# Fitting a nanobody to the YecR-like lipoprotein

An arginine stood out on one face of the YecR-like lipoprotein of Enterobacteriaceae, placing a positive charge where a strand gave way to a loop of glycine, alanine and isoleucines. A second strand and a helix made up most of the remaining site. The binder was a nanobody (VHH), and residues were numbered sequentially along each chain, without an antibody numbering scheme.

Target sequence: MKRVLIAATLLLLAGCTITKEAEVSSVDTTSGVVRLSFNQQMMQTARYDEYVAQGTANKQCQQLGYATAVAFGQPVQTCSLISGSGCMNTKITIQYQCRGIAIDPNRAAW

Starting nanobody: QVQLVESGGGLVQPGGSLRLSCAASGFSISNAYMTWVRQAPGKGPEWIADIDTDGKTYRDDSTKGRFTISRDNAKNTLYLQMTSLKPEDTALYYCTAVEIFNNNPINAKDYRGPGTQVTVSS

Backbone model:
Amino acid sequence: MKRVLIAATLLLLAGCTITKEAEVSSVDTTSGVVRLSFNQQMMQTARYDEYVAQGTANKQCQQLGYATAVAFGQPVQTCSLISGSGCMNTKITIQYQCRGIAIDPNRAAW
Amino acid sequence: QVQLVESGGGLVQPGGSLRLSCAASGFSISNAYMTWVRQAPGKGPEWIADIDTDGKTYRDDSTKGRFTISRDNAKNTLYLQMTSLKPEDTALYYCTAVEIFNNNPINAKDYRGPGTQVTVSS
């Protein structure tokens, strides 16, 4: 009985902070904007590793012929699942502007 | 006029170290996203590391622990410290800058240096 009450109390105190990997969710090749997203469920505090996200965005921008990605604006929050008057799942989107002059890839004369 | 000039490249044996410099003129590197990029023969450009306007650094995982980006705002110079060099690190290394105005990268200006050659060979 005491162990069951302790376990139930610990479950009630579990506000979850979880680190998620932000993944490429869209690439706008016309504007050069790369968006990375991850989801946050209700009762969950999700974070993302900015260091890893910057690297992911940089590699995506490099594939488009740019040198780097520069984060802009605040992360955009969008409710992706509504239940009653509450949001059950929030999509968090980080926007990066591709910038910088890269040299020509794969020159034939190499 | 804006200029970026890399230096410090050369021939080095495997396991050796080099420090690359990128001297900037015509703008302040403290207002720019500074980046080291390399390009090896027959390959596309590879991002190595960034330093943002706040001085935060970002590096590609494949060079983690071997290459360190830094800057000296007073000398207006960007650095890349390379250690434990391998033959696959042979490439043209160059710096790029994205000069940011009013914390808005959409209105930024882009600059690139001509590069410095690094050759790692026994």

All structures and outcomes here were predicted by a structural model, and none was verified by measurement. Each mutant was made from the best design so far, called the template, and compared with it.

In the starting model, the nanobody's CDR2 and nearby framework lay against the target helix around Tyr51, Gln54 and Asn58. CDR1 reached target Val70, while CDR3 ran across target Arg99 and the loop after it.

## The strand at target Ala67 and Thr68

T96I replaced a threonine at the base of CDR3 that rested against target Ala67. Predicted affinity stayed about the same, and the template was kept. Ile96 made the same contact, although elsewhere the binder lost backbone hydrogen bonds to target Gln62 and Tyr51 and some packing against target Ile103. Both side chains branch at the beta carbon, which may explain why one could stand in for the other.

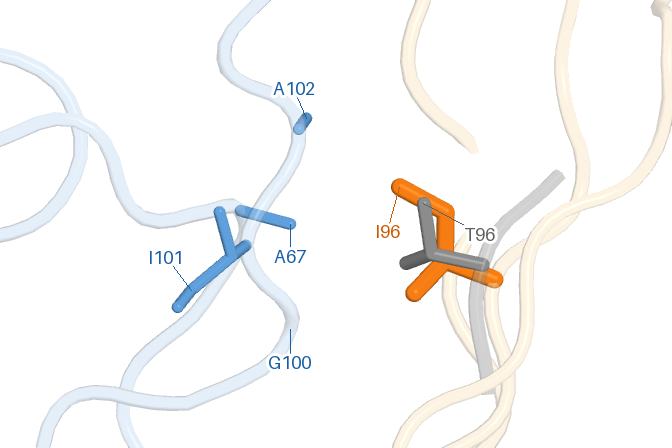
T96I, with the old side chain in gray, the new one in orange, and target Ala67, Gly100, Ile101 and Ala102 in blue. Here and below, any dashes link polar atoms that lie close in one sampled model; the text follows the consensus of the predictions, so the two can differ.

T35V changed a CDR1 threonine that only grazed target Ala67 and Thr68. The mutation was expected neither to help nor to hurt, and was not carried forward. Val35 settled against target Thr68, and a few contacts shifted around target Gln62 and the Ile101 loop. Valine is nearly the same size and shape as threonine, so the hydroxyl probably contributed little.

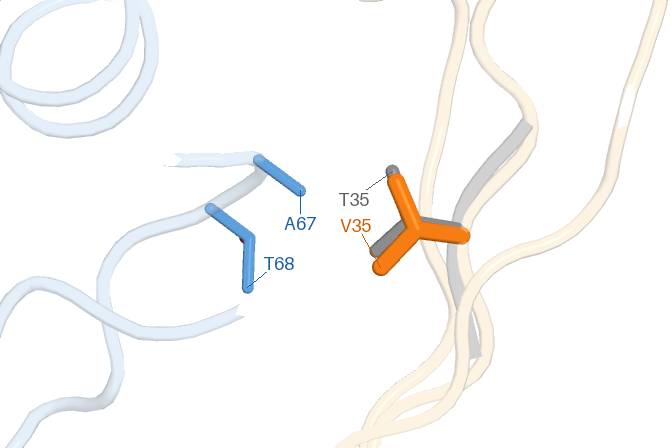
T35V beside target Ala67 and Thr68.

## Target Arg99 and the helix

D110N altered the CDR3 aspartate that formed a salt bridge with target Arg99, hydrogen-bonded to the backbone of target Gly100, and lay against that glycine and the following Ile101. Predicted affinity fell sharply, and the mutant was dropped. The model could no longer place the nanobody reliably. Because asparagine keeps the shape of aspartate but lacks its charge, the result suggested that the charged pairing mattered.

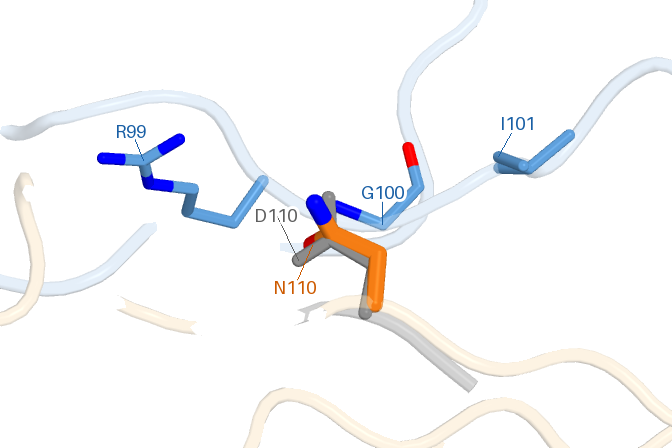
D110N with target Arg99, Gly100 and Ile101.

Y58L exchanged a CDR2 tyrosine that leaned on Tyr51 and Gln54 of the target helix. It was predicted to impair binding, so the tyrosine stayed. No dependable arrangement of the complex emerged. Leucine is hydrophobic but shorter and not flat, and it probably could not cover the helix as the ring had.

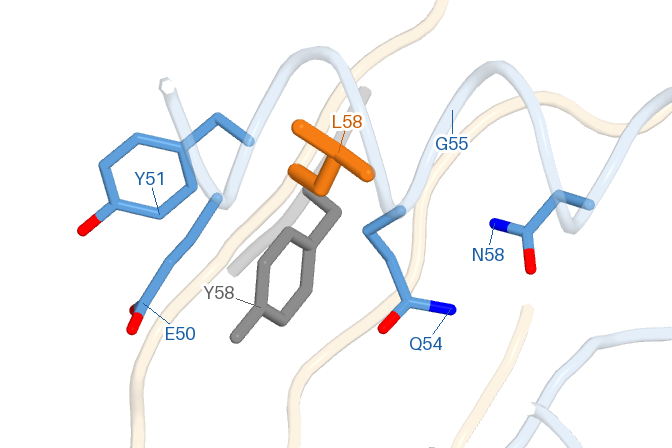
Y58L with target Glu50, Tyr51, Gln54, Gly55 and Asn58.

## The ends of CDR3 and the outer edge of CDR1

T96D put an aspartate in place of the binder threonine that touched target Ala67. This mutation was expected to reduce affinity and was set aside. The binding geometry became too uncertain to read contacts from. Since isoleucine had been tolerated here, the likely difficulty was burying a charge beside an alanine methyl group.

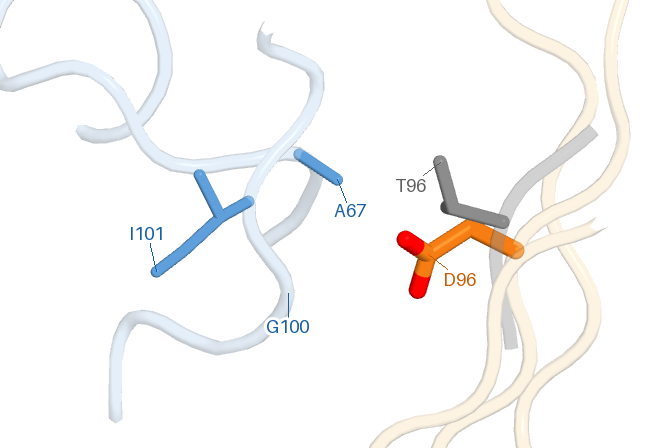
T96D near target Ala67, Gly100 and Ile101.

S28T added a methyl group to a CDR1 serine that had no lasting contact with the target. Predicted binding was essentially unchanged, and the template remained. Thr28 made no consistent contact either, presumably because the position lay outside the interface.

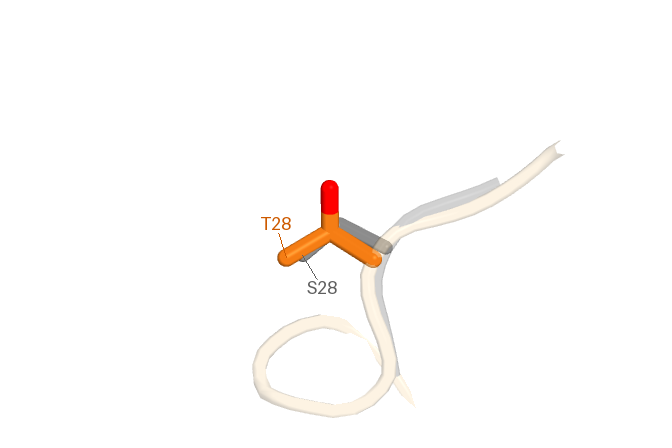
S28T, with no target residue near enough to be drawn.

D110L substituted leucine for the binder aspartate that engaged target Arg99 and the Gly100 backbone. A large loss of affinity was predicted, and the mutant was discarded. The nanobody found no well-defined position on the target. Leucine can offer neither a salt bridge nor a side-chain hydrogen bond, and the nearby hydrophobic target Ile101 apparently could not compensate.

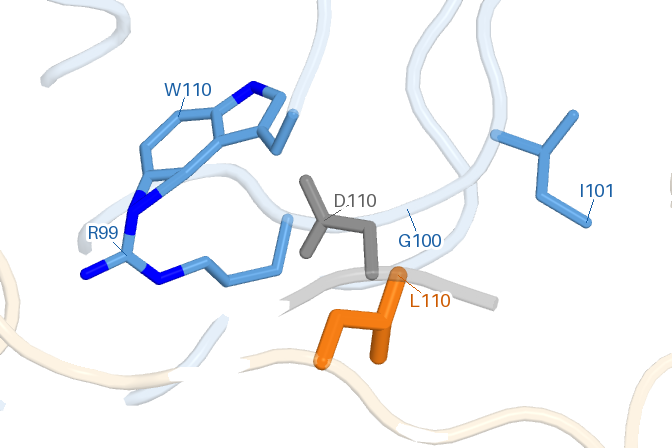
D110L with target Arg99, Gly100, Ile101 and Trp110.

K109D reversed the charge of a CDR3 lysine that only brushed target Arg99. Predicted affinity rose greatly, and this mutant became the template. Asp109 itself still made only marginal contact with the arginine, but other parts of CDR3 engaged: binder Val98 met target Val70, and binder Asn103 and Asn104 hydrogen-bonded to the backbone of target Gly73. In exchange, binder Pro45 and Tyr94 lost hydrogen bonds to the target, and binder Thr96 lost its packing on target Ala67.

Direct contact at position 109 did not explain the gain. Plausibly, removing a positive charge near target Arg99 relieved repulsion, and the added negative charge helped the loop settle.

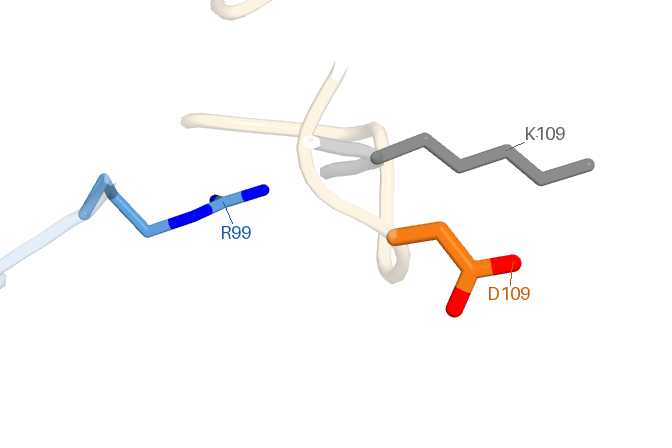
K109D beside target Arg99.

## Target Tyr51 and Thr68

R59K, made on the K109D template, changed a CDR2 arginine whose backbone hydrogen-bonded to target Tyr51. The swap was expected to hurt binding and was not kept. Binder Lys59 lost that bond and scarcely reached the tyrosine. The charge was conserved and the bond had belonged to the main chain, so the arginine side chain may have acted indirectly by holding the backbone in position.

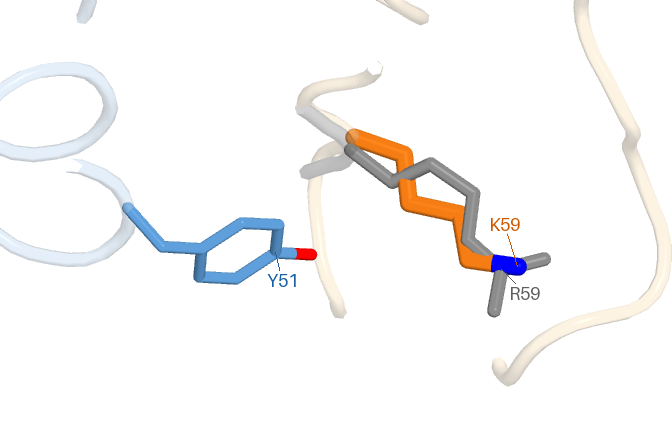
R59K beside target Tyr51.

T35I enlarged the CDR1 threonine, which in this template sat against target Thr68. It was predicted to impair binding severely, and the template stood. The model gave no trustworthy complex. Valine had been tolerated, though on the earlier template, so crowding from isoleucine's extra carbon seemed a likelier cause than loss of the hydroxyl.

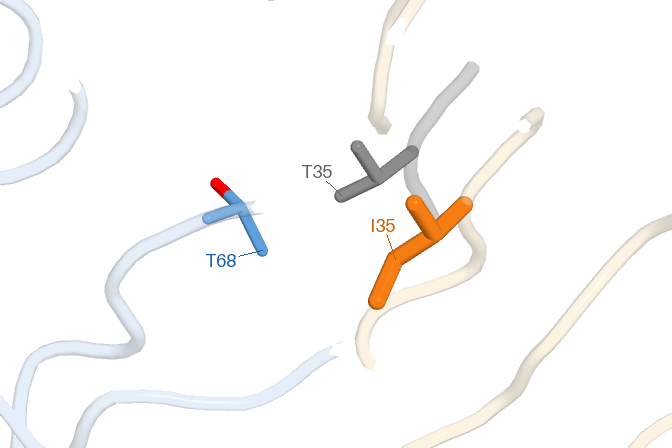
T35I beside target Thr68.

## CDR3 along target Arg99

A108N gave a polar side chain to a CDR3 alanine that was now only loosely in touch with target Arg99. Predicted affinity held level, and the alanine was retained. Asn108 hydrogen-bonded to the arginine through its backbone, and binder Asp110 packed against it as well. Elsewhere the binder gave up a hydrogen bond to target Tyr51, a salt bridge with target Lys59 and some packing on target Val70. The gains and losses may have cancelled.

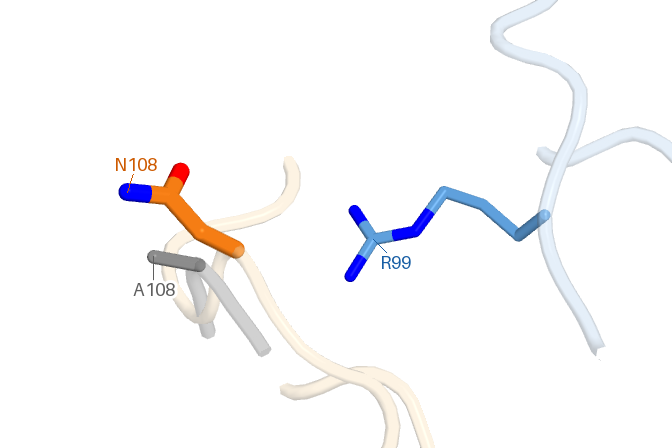
A108N beside target Arg99.

D110R reversed the charge of the binder aspartate, which in this template paired with target Arg99 and hydrogen-bonded to the backbone of target Gly100 and Ile101. The mutation was expected to reduce affinity strongly and was rejected. Arg110 kept only a glancing contact with Ile101, and CDR3 also lost backbone hydrogen bonds to target Gly73 and Arg99. New contacts from binder Tyr33 and Gln39 did not make up the difference. Amide, hydrophobic and positive replacements had all fared badly, pointing to a need for the carboxylate.

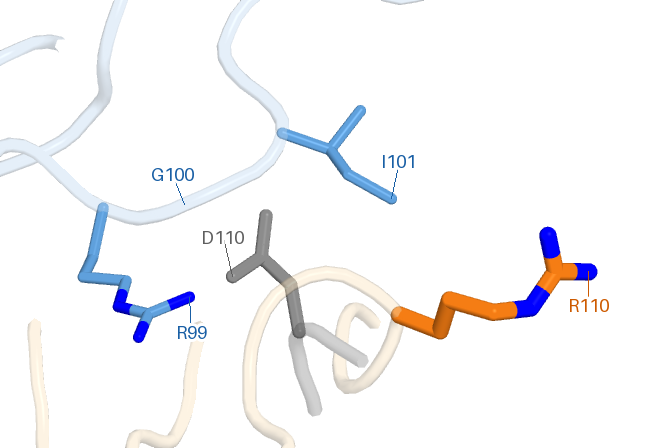
D110R with target Arg99, Gly100 and Ile101.

## The target helix and neighboring strand

Y58L was tried again, now on the K109D template, where the binder tyrosine still lay against target Tyr51 and Gln54. This time the predicted loss of affinity was large, and the mutation was left out. Once more the nanobody had no reliable placement, supporting the inference that this patch of helix suited a broad, flat ring.

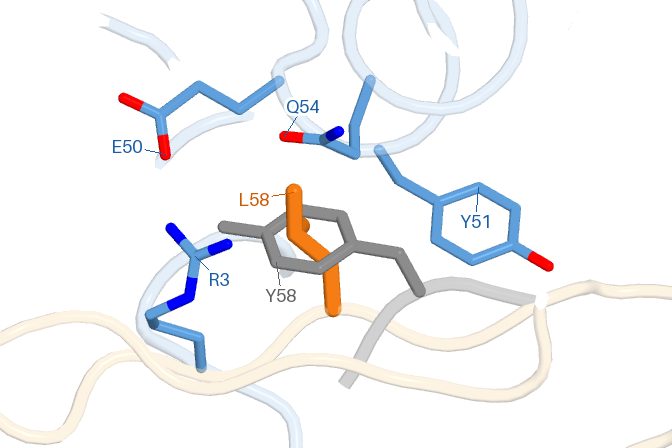
Y58L with target Arg3, Glu50, Tyr51 and Gln54.

I100Y introduced a ring at a CDR3 isoleucine that lightly touched target Val70. Predicted affinity fell steeply, leaving the template as it was. No reliable binding mode remained, so contacts could not explain the loss. The larger side chain may have crowded the target strand or changed the shape of CDR3.

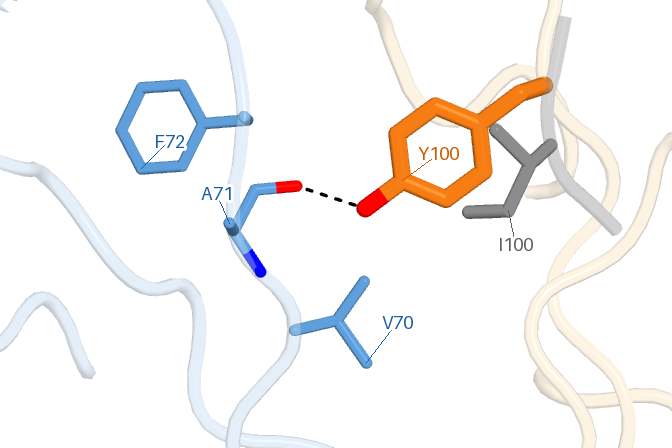
I100Y near target Val70, Ala71 and Phe72.

Y33R replaced a CDR1 tyrosine that hydrogen-bonded to target Gln54 and rested on target Val70. It was predicted to improve binding, and Y33R+K109D became the template. Arg33 gave up the Val70 contact but kept a bond to Gln54, adding hydrogen bonds to target Thr68 and the backbone of target Ala69. Its long side chain and guanidinium donors probably suited the polar groups between helix and strand.

Farther away, binder Asp110 gained packing on target Arg99 and binder Arg112 on target Ile101, while hydrogen bonds from binder Asn103 and Asp110 to the backbone of target Gly73 and Ile101, respectively, were lost.

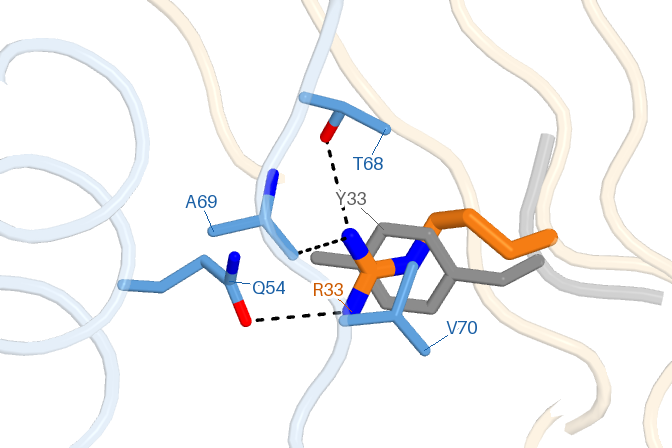
Y33R with target Gln54, Thr68, Ala69 and Val70.

D50Y changed a CDR2 aspartate that hydrogen-bonded to Asn58 on the target helix and Thr68 on the target strand. It was expected to hurt binding badly, and the aspartate was kept. The model could not settle on a placement for this mutant. A bulky ring probably did not fit where a short carboxylate had linked the polar side chains.

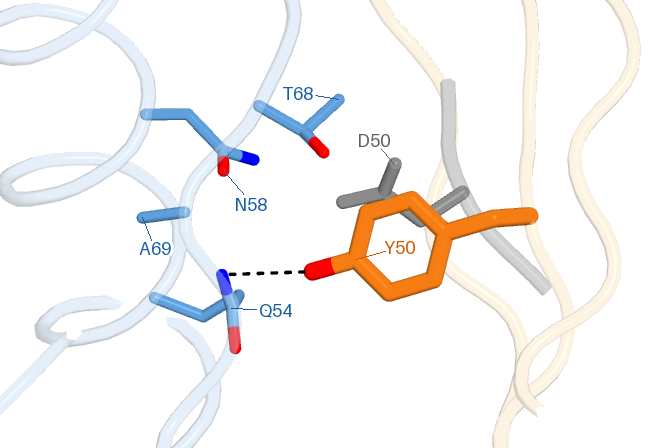
D50Y with target Gln54, Asn58, Thr68 and Ala69.

## The whole interface

The best design was Y33R+K109D. Its predicted affinity was far above that of the starting nanobody, although its interface was modelled with only moderate confidence.

Final nanobody: QVQLVESGGGLVQPGGSLRLSCAASGFSISNARMTWVRQAPGKGPEWIADIDTDGKTYRDDSTKGRFTISRDNAKNTLYLQMTSLKPEDTALYYCTAVEIFNNNPINADDYRGPGTQVTVSS

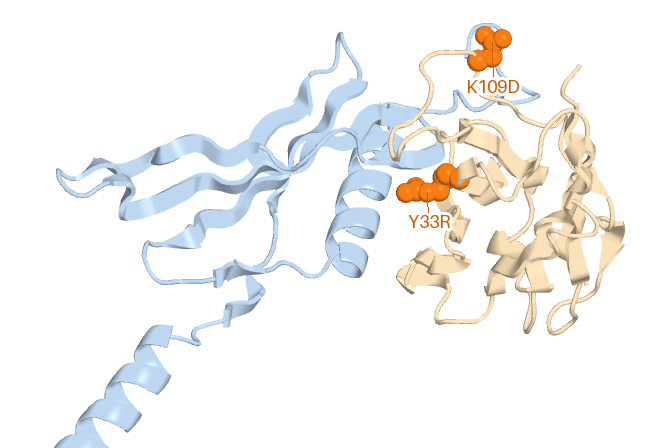
The final complex, with the target in pale blue, the binder in pale orange, and the side chains of Y33R+K109D as orange spheres.

Around target Arg99, the predictions favored acidic binder residues: Asp110 for the salt bridge, and aspartate over lysine at position 109. Between the target helix and strand they favored hydrogen-bonding side chains, with a long Arg33 and a short Asp50 on the binder. At target Tyr51 they preferred the binder's aromatic Tyr58 to leucine, and its Arg59 to lysine.

The predictions argued against removing the carboxylate at binder position 110, adding one at 96, or adding bulk with isoleucine at 35 or tyrosine at 50 or 100. Threonine at 28, valine at 35, isoleucine at 96 and asparagine at 108 were tolerated, but brought no predicted gain.